Mutating a minibinder against a DUF309 domain-containing protein

The target is a DUF309 domain-containing protein from the Rhizobium/Agrobacterium group.

Target sequence: MPVDATIGSEEFLWGEDLFNHGYYWEAHEAWEGIWHISDKGSEIRAVLKGLILLSAAGVKIREGKRAAAMRHAGRAAGLFRNLADGQRHHFERALDIRLDMLAERAETTAAAPPALLGASRGRPEPVFEFILGSELAPPFT

Starting binder sequence: SRKVLSLLRFFTRKKYRAIKAVARGDKEEMRRVLREIKEFLERYADDPDLKEMAERLGIEPFVRKVERYL

A model of the two together, with the target as the first chain:
Amino acid sequence: MPVDATIGSEEFLWGEDLFNHGYYWEAHEAWEGIWHISDKGSEIRAVLKGLILLSAAGVKIREGKRAAAMRHAGRAAGLFRNLADGQRHHFERALDIRLDMLAERAETTAAAPPALLGASRGRPEPVFEFILGSELAPPFT
Amino acid sequence: SRKVLSLLRFFTRKKYRAIKAVARGDKEEMRRVLREIKEFLERYADDPDLKEMAERLGIEPFVRKVERYL
Repeated sequence: MPVDATIGSEEFLWGEDLFNHGYYWEAHEAWEGIWHISDKGSEIRAVLKGLILLSAAGVKIREGKRAAAMRHAGRAAGLFRNLADGQRHHFERALDIRLDMLAERAETTAAAPPALLGASRGRPEPVFEFILGSELAPPFT
Repeated sequence: SRKVLSLLRFFTRKKYRAIKAVARGDKEEMRRVLREIKEFLERYADDPDLKEMAERLGIEPFVRKVERYL
């Protein structure tokens, strides 16, 4: 599946919306589904793995498992930083964040997670202070 | 939690359709998606989970952005 078709897919957007609302296990599953059918060695496969690991870090942060969270975040950051330049701008547009910034935010959040003492409301509290994907940015015509 | 996830999925699907419609200039589809969103919000206006979800997703600003292409 081409990169644009994958990052423009409903299931990729679903992963973003889930992640942004703190549903990290569900985001992990949504992006893993796409990852399974992605071409081995492709840039999209690497980005999806990074997002899957970032979601796993979110789960571990919420569980209070600092070492595991930092390992997952570090692996995600490595994938984001080491992405070849060929498709980088497409991924950064789709995620609405520079990949080096995403890598930095993953590491700093895992190393110094927010206090979640009031997080027992009726919905999960996001642990990351950034939002993936923009609001709709209709193409300029 | 299941109700909240269903609400989130509903808006994700509408956003996806609108994004595709804007990209190809399909104004009739834009109008249909916006109508579906507005009717859903009106029908369940008293639901606090819906109100919170719509606000967090920026549904109203999103609707306004799509309307600019009509």

All structures and binding effects described here are computed predictions, and none has been measured.

Step 1 makes R9F and R56Q in the starting design. Carrying these, the binder is predicted to attach far less firmly. Binder R9, on helix 1, forms salt bridges with target E10 and E11 and lies against W14, while binder R56, on helix 3, touches target H21 and sits near the like-charged R123. The variant cannot be placed reliably on the target. Losing the salt bridges is one possible cause, but the two mutations cannot be separated. The start remains the running best.

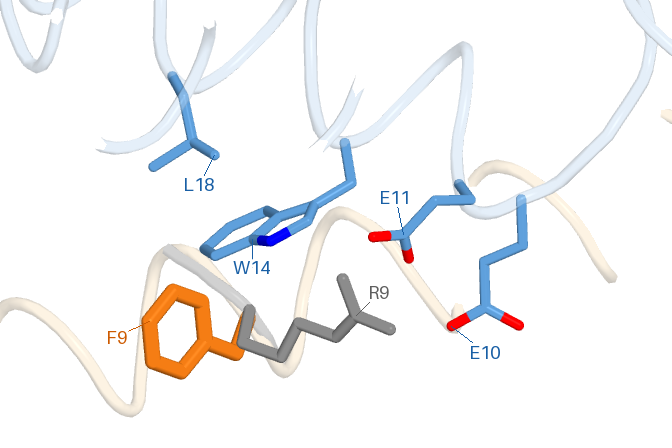
R9F laid onto the earlier pose near target E10, E11 and W14, with the old side chain gray, the new one orange and target residues blue. These views use one predicted model apiece and draw its polar contacts as dashes; some don't hold up in repeat predictions, and the text doesn't count them.

Step 2 tries I19K and M53F, which together raise predicted affinity. On helix 1, I19 touches target L136, and the lysine reaches E135 as well. On helix 3, M53 only grazes target H21, whereas the phenylalanine rests against H21 and R123. A positive charge suits an acidic neighbor and a flat ring suits histidine and arginine, so either may help. Binder S1 also gains a backbone hydrogen bond with target G122, and binder D49 a salt bridge with target R121. This becomes the running best.

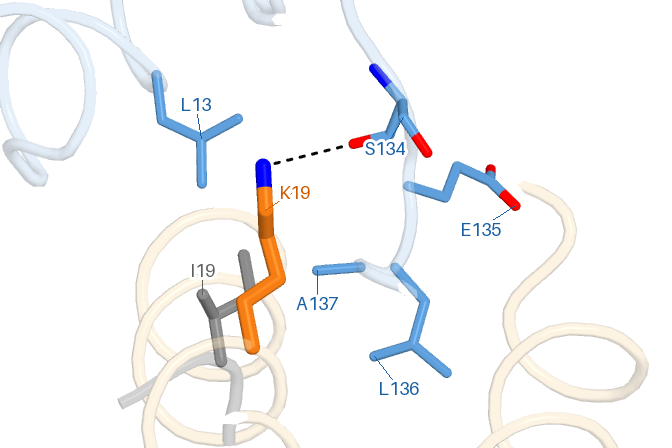
I19K beside target S134, E135 and L136.

Step 3 pairs T12K with Y69V, and the model suggests that they leave affinity far lower than before. Binder T12, on helix 1, fits against target L13 and W14 and hydrogen bonds to D17. Binder Y69, on helix 4, only brushes target L136 and A137. No dependable pose emerges, perhaps because a long lysine cannot fit where threonine sits. Neither mutation is kept.

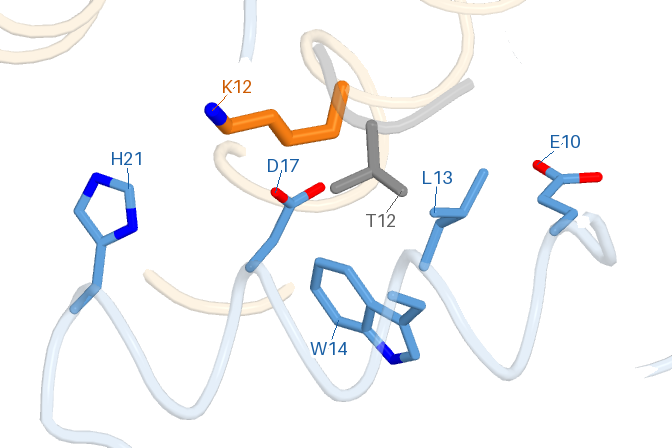
T12K with target L13, W14 and D17.

In step 4, with L5M and L8V in place on helix 1, predicted binding falls sharply. Binder L8 nestles among target W14, D17, L18, H21 and Y23, and the shorter valine no longer reaches L18 or Y23. Methionine keeps the contact of L5 with target Y23 and adds W14 and E26, but that apparently cannot make up for an underfilled site. The pair is dropped.

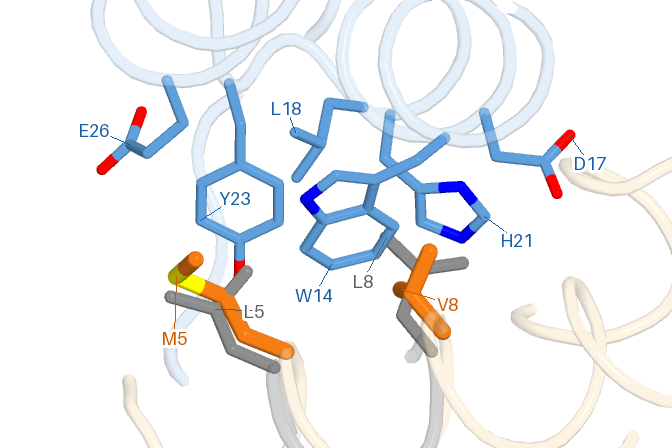
L8V and L5M among target W14, L18, H21, Y23 and E26.

If Y16R and V22I are introduced, as in step 5, binding is expected to weaken greatly. Both are on helix 1. Y16 lies against target S9 and E10, whereas the arginine turns to L13 and forms a salt bridge with D17. I22 makes no lasting contact. The binder shifts and its S1 loses the bond to target G122, so the new charge pair may come at the cost of the wider fit. The running best stands.

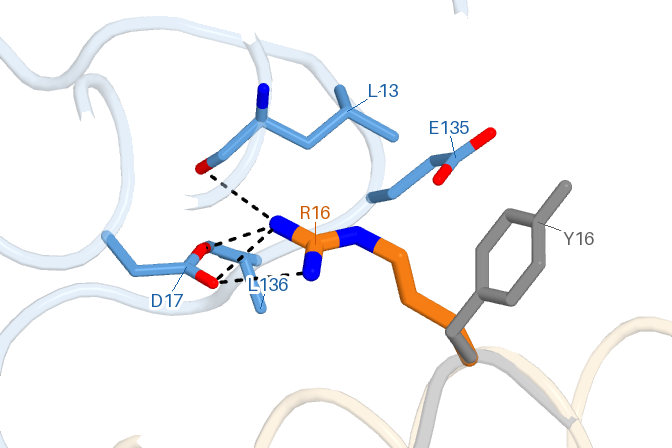
Y16R near target L13 and D17, with the old binder laid onto the new pose.

Carrying L5V, P48Q and E52D, the step 6 binder is predicted to hold the target much less firmly. V5 still touches target Y23 and adds W14, and binder position 48 stays off the interface. On helix 3, E52 forms salt bridges with target R121 and R123, which the aspartate loses. The charge is the same, so shorter reach is a plausible explanation. None of the three is kept.

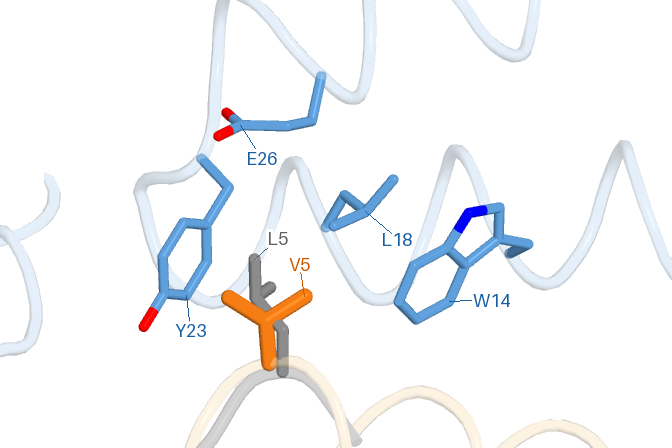
L5V beside target W14 and Y23.

Step 7 combines L8I, R56P and K65R, which lower predicted affinity. I8 loses touch with target L18. P56 removes a like charge near target R123, though proline tends to disrupt a helix. On helix 4, R65 fails to keep the lysine's salt bridge to target E135. Any of these could contribute, and the running best is unchanged.

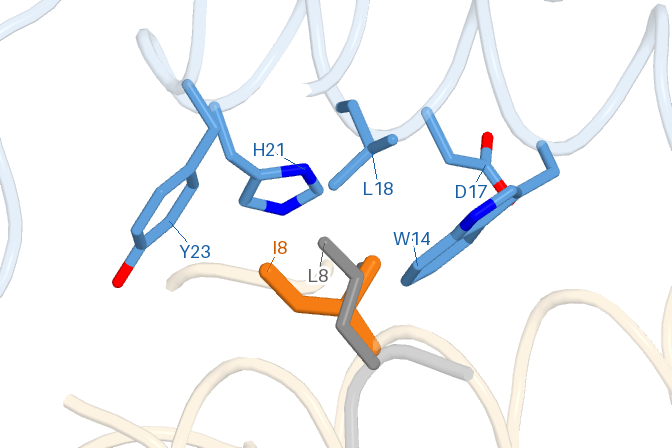
L8I among target W14, D17, L18, H21 and Y23.

Step 8 makes Y16E and L57F, which the model suggests leave affinity much lower. E16 puts a negative charge next to target E10, where repulsion is likely. On helix 3, F57 touches target H21 as the leucine does, but nearby binder F53 loses its contact with target R123. Both mutations are discarded.

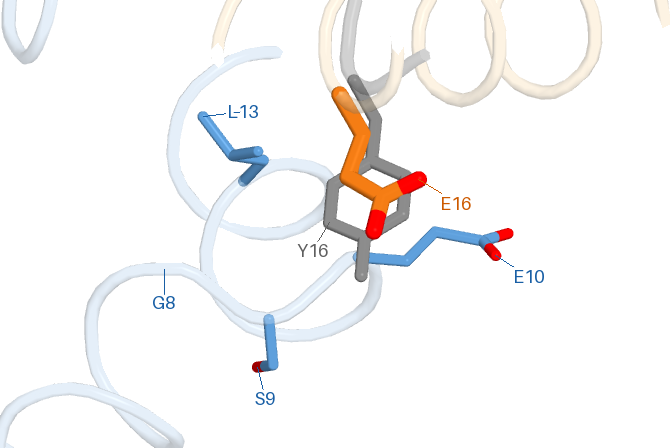
Y16E near target S9, E10 and L13.

With L8Q and Y16E in place in step 9, modelled binding falls steeply. The binder adopts a different pose in which neither new residue holds a contact. Polar glutamine is probably a poor match for the largely hydrophobic site around target W14, L18 and Y23, although Y16E may share the blame. The running best stays.

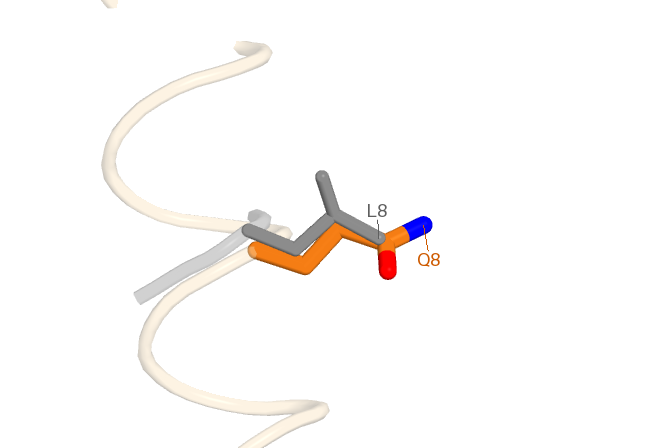
L8Q, with the old binder laid onto the new pose and no target residue near enough to draw.

If Y16F, A18V and Y69V go in, as in step 10, binding is expected to stay about the same. F16 keeps target S9 and E10 and adds L13 and P139, suggesting that the tyrosine hydroxyl is dispensable. Binder position 18 skims target L136 either way, and V69 gives up only faint contacts. Tolerance of Y69V here points to T12K as the likelier problem in step 3. These mutations are not carried forward.

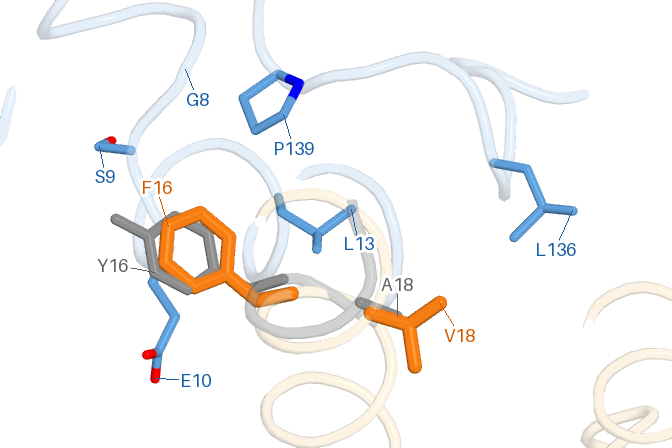
Y16F and A18V with target S9, E10, L13, L136 and P139.

Step 11 brings in V4Q, K14M and L50I. Carrying them, the binder is predicted to attach more firmly. Q4, on helix 1, lies against target R123 as the valine does, and binder positions 14 and 50 make no persistent contact before or after. Farther away, binder Y69 gains a hydrogen bond to the backbone of target A137 and a contact with P138. The mutated residues' own contacts do not explain the gain. This is the new running best.

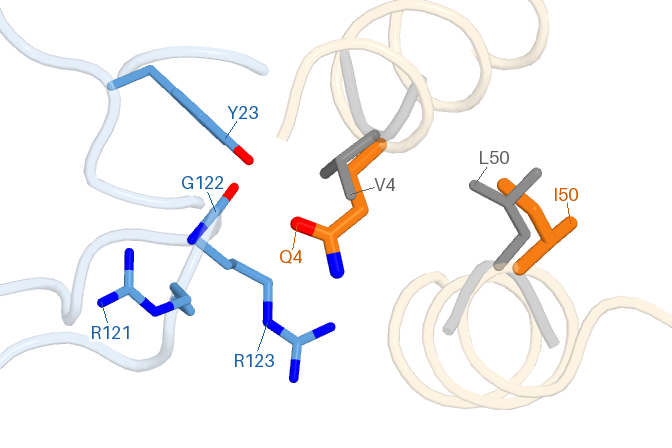
V4Q and L50I with target Y23, R121 and R123.

Step 12 tests R9H and F53L, and their effect is to lower predicted affinity greatly. H9 still touches target W14. L53 loses the phenylalanine's contact with target R123 and only just reaches H21, which hints that the larger ring matters. Binder Y69 also loses its bond to target A137. Neither mutation is retained.

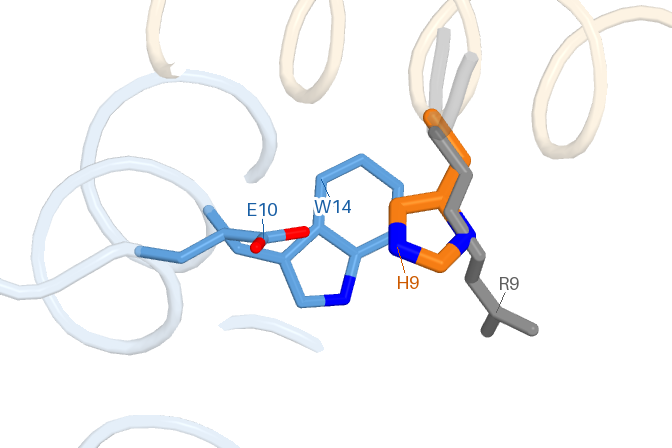
R9H beside target E10 and W14.

For Y16I and R56W, in step 13, the model suggests lower affinity than before. I16 trades target S9 for L13, and W56 spreads across target H21, Y23 and R123. Meanwhile binder S1 and Q4 lose their hold on target G122 and R123, so the bulky tryptophan may be displacing useful contacts as it makes its own. The step 11 design remains the running best.

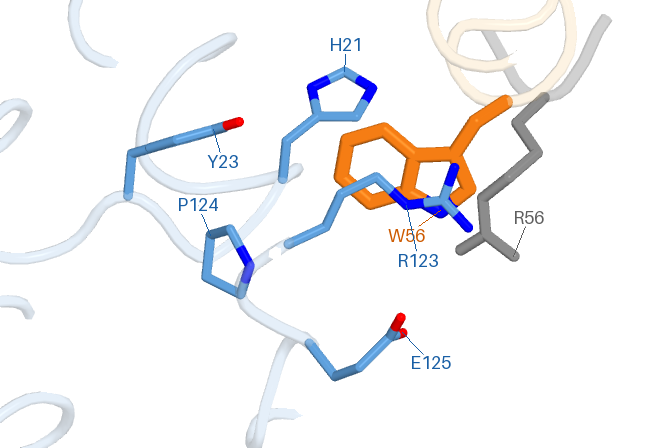
R56W with target H21, Y23 and R123.

In step 14, with K19I and F40Y in place, predicted binding falls a long way. K19 only brushes target L136 in the running best, and F40, on helix 2, has no stable contact with the target. The variant yields no trustworthy pose. It undoes part of step 2, but these sparse contacts do not explain so large a loss. It is set aside.

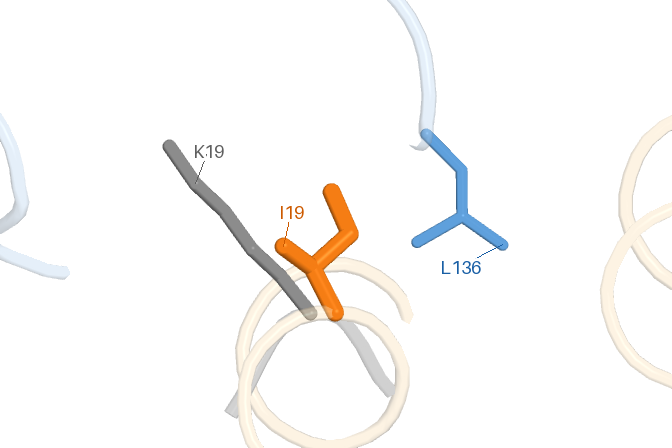
K19I laid onto the earlier pose beside target L136.

If R9N and V66T are introduced, as in step 15, binding is predicted to stay roughly level. N9 keeps the contact with target W14, and T66, on helix 4, loses only a glancing touch on target L136. Arginine thus seems inessential at binder position 9, which weakens the salt bridge explanation for step 1. The running best is unchanged.

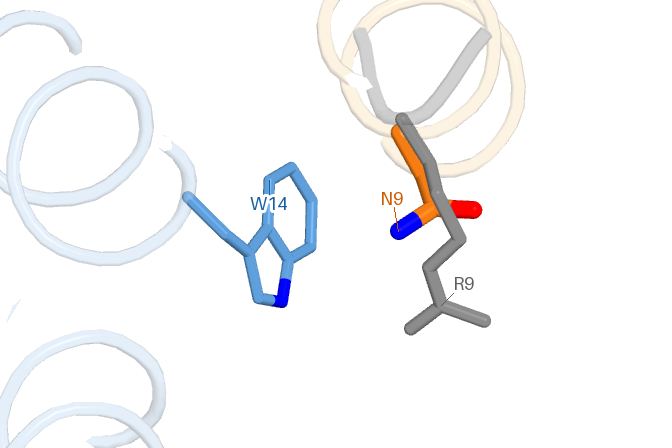
R9N beside target W14.

Carrying R13P and E52K, the step 16 binder is expected to attach far less firmly. P13 still touches target E10 but loses the arginine's salt bridge to it, and may distort helix 1. K52 reverses the charge that pairs with target R123 and loses that contact, echoing step 6. Both mutations are left behind.

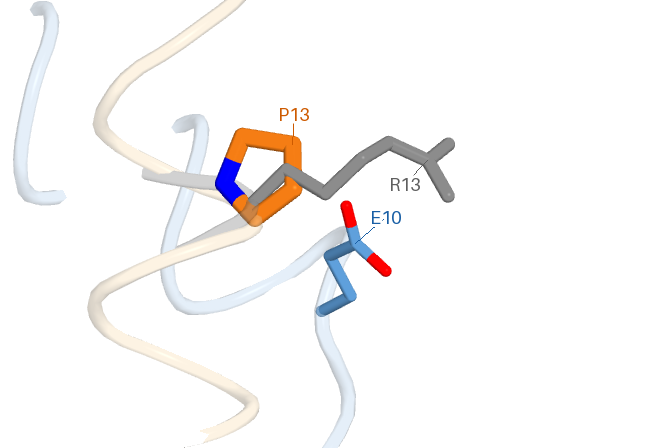
R13P beside target E10.

Step 17 makes Y16W and R56V, which raise predicted affinity. W16 stays against target E10 and hydrogen bonds to the backbone of G8, as its indole NH allows. V56 hardly meets the target, but it removes a positive charge near target R123, and binder F53 regains target H21. Variants with glutamine, proline or tryptophan at 56 also remove that charge and fare worse, so charge relief alone is no sure explanation. The pair joins the running best.

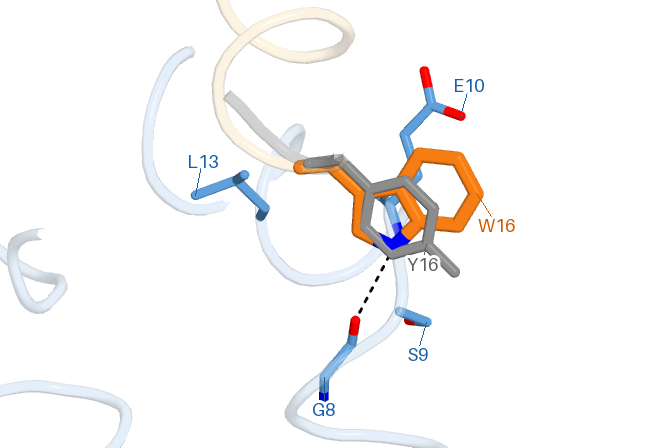
Y16W with target G8, S9, E10 and L13.

Step 18 tries T12W and Y69M, and the model suggests that they leave affinity far lower. The variant has no reliable placement. Tryptophan is probably too large for the threonine's spot by target L13, W14 and D17. Binder Y69 now lies along target L136, P138 and P139 and bonds to the A137 backbone, so replacing it may also cost more than it does in step 10. Neither mutation is kept.

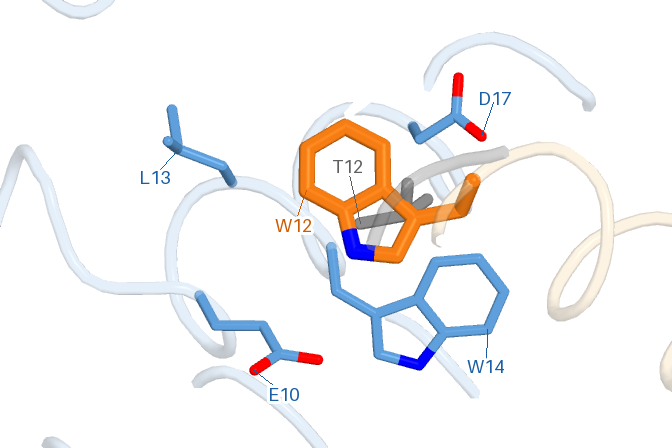
T12W among target E10, L13, W14 and D17.

The best design overall comes from step 17. It carries V4Q, K14M, Y16W, I19K, L50I, M53F and R56V, and is predicted to bind far better than the start, with a confidently modelled interface.

Final binder sequence: SRKQLSLLRFFTRMKWRAKKAVARGDKEEMRRVLREIKEFLERYADDPDIKEFAEVLGIEPFVRKVERYL

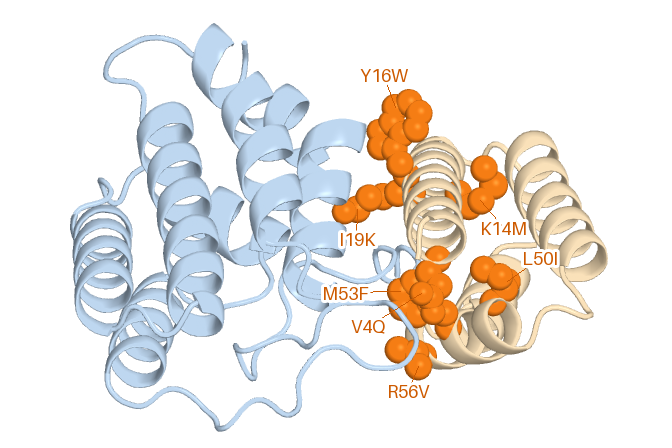
The whole final complex, with the target pale blue, the binder pale orange and side chains that differ from the start as orange spheres.

The predictions favor a binder whose helix 1 fits closely along the target from E10 to Y23, though every step changes several residues and single preferences are inferences. They favor leucine at binder position 8 to fill the hydrophobic site, with L5 alongside, and a small hydrogen-bonding threonine at 12. Positive R13 and K15 pair with target E10 and D17. Binder position 16 does best with an aromatic ring, tryptophan in the best design, and 19 with lysine, while 9 can accept asparagine.

On helix 3, the predictions favor acidic D49 and E52 facing target R121 and R123, phenylalanine at 53 against target H21 and R123, and a small neutral valine at 56. On helix 4, K65 pairs with target E135 and Y69 covers the target loop from L136 to P139. The changes to avoid are shorter, beta-branched or polar side chains at binder position 8, bulk at 12, either charge at 16, a shortened or reversed charge at 52, and proline in the contacting helices.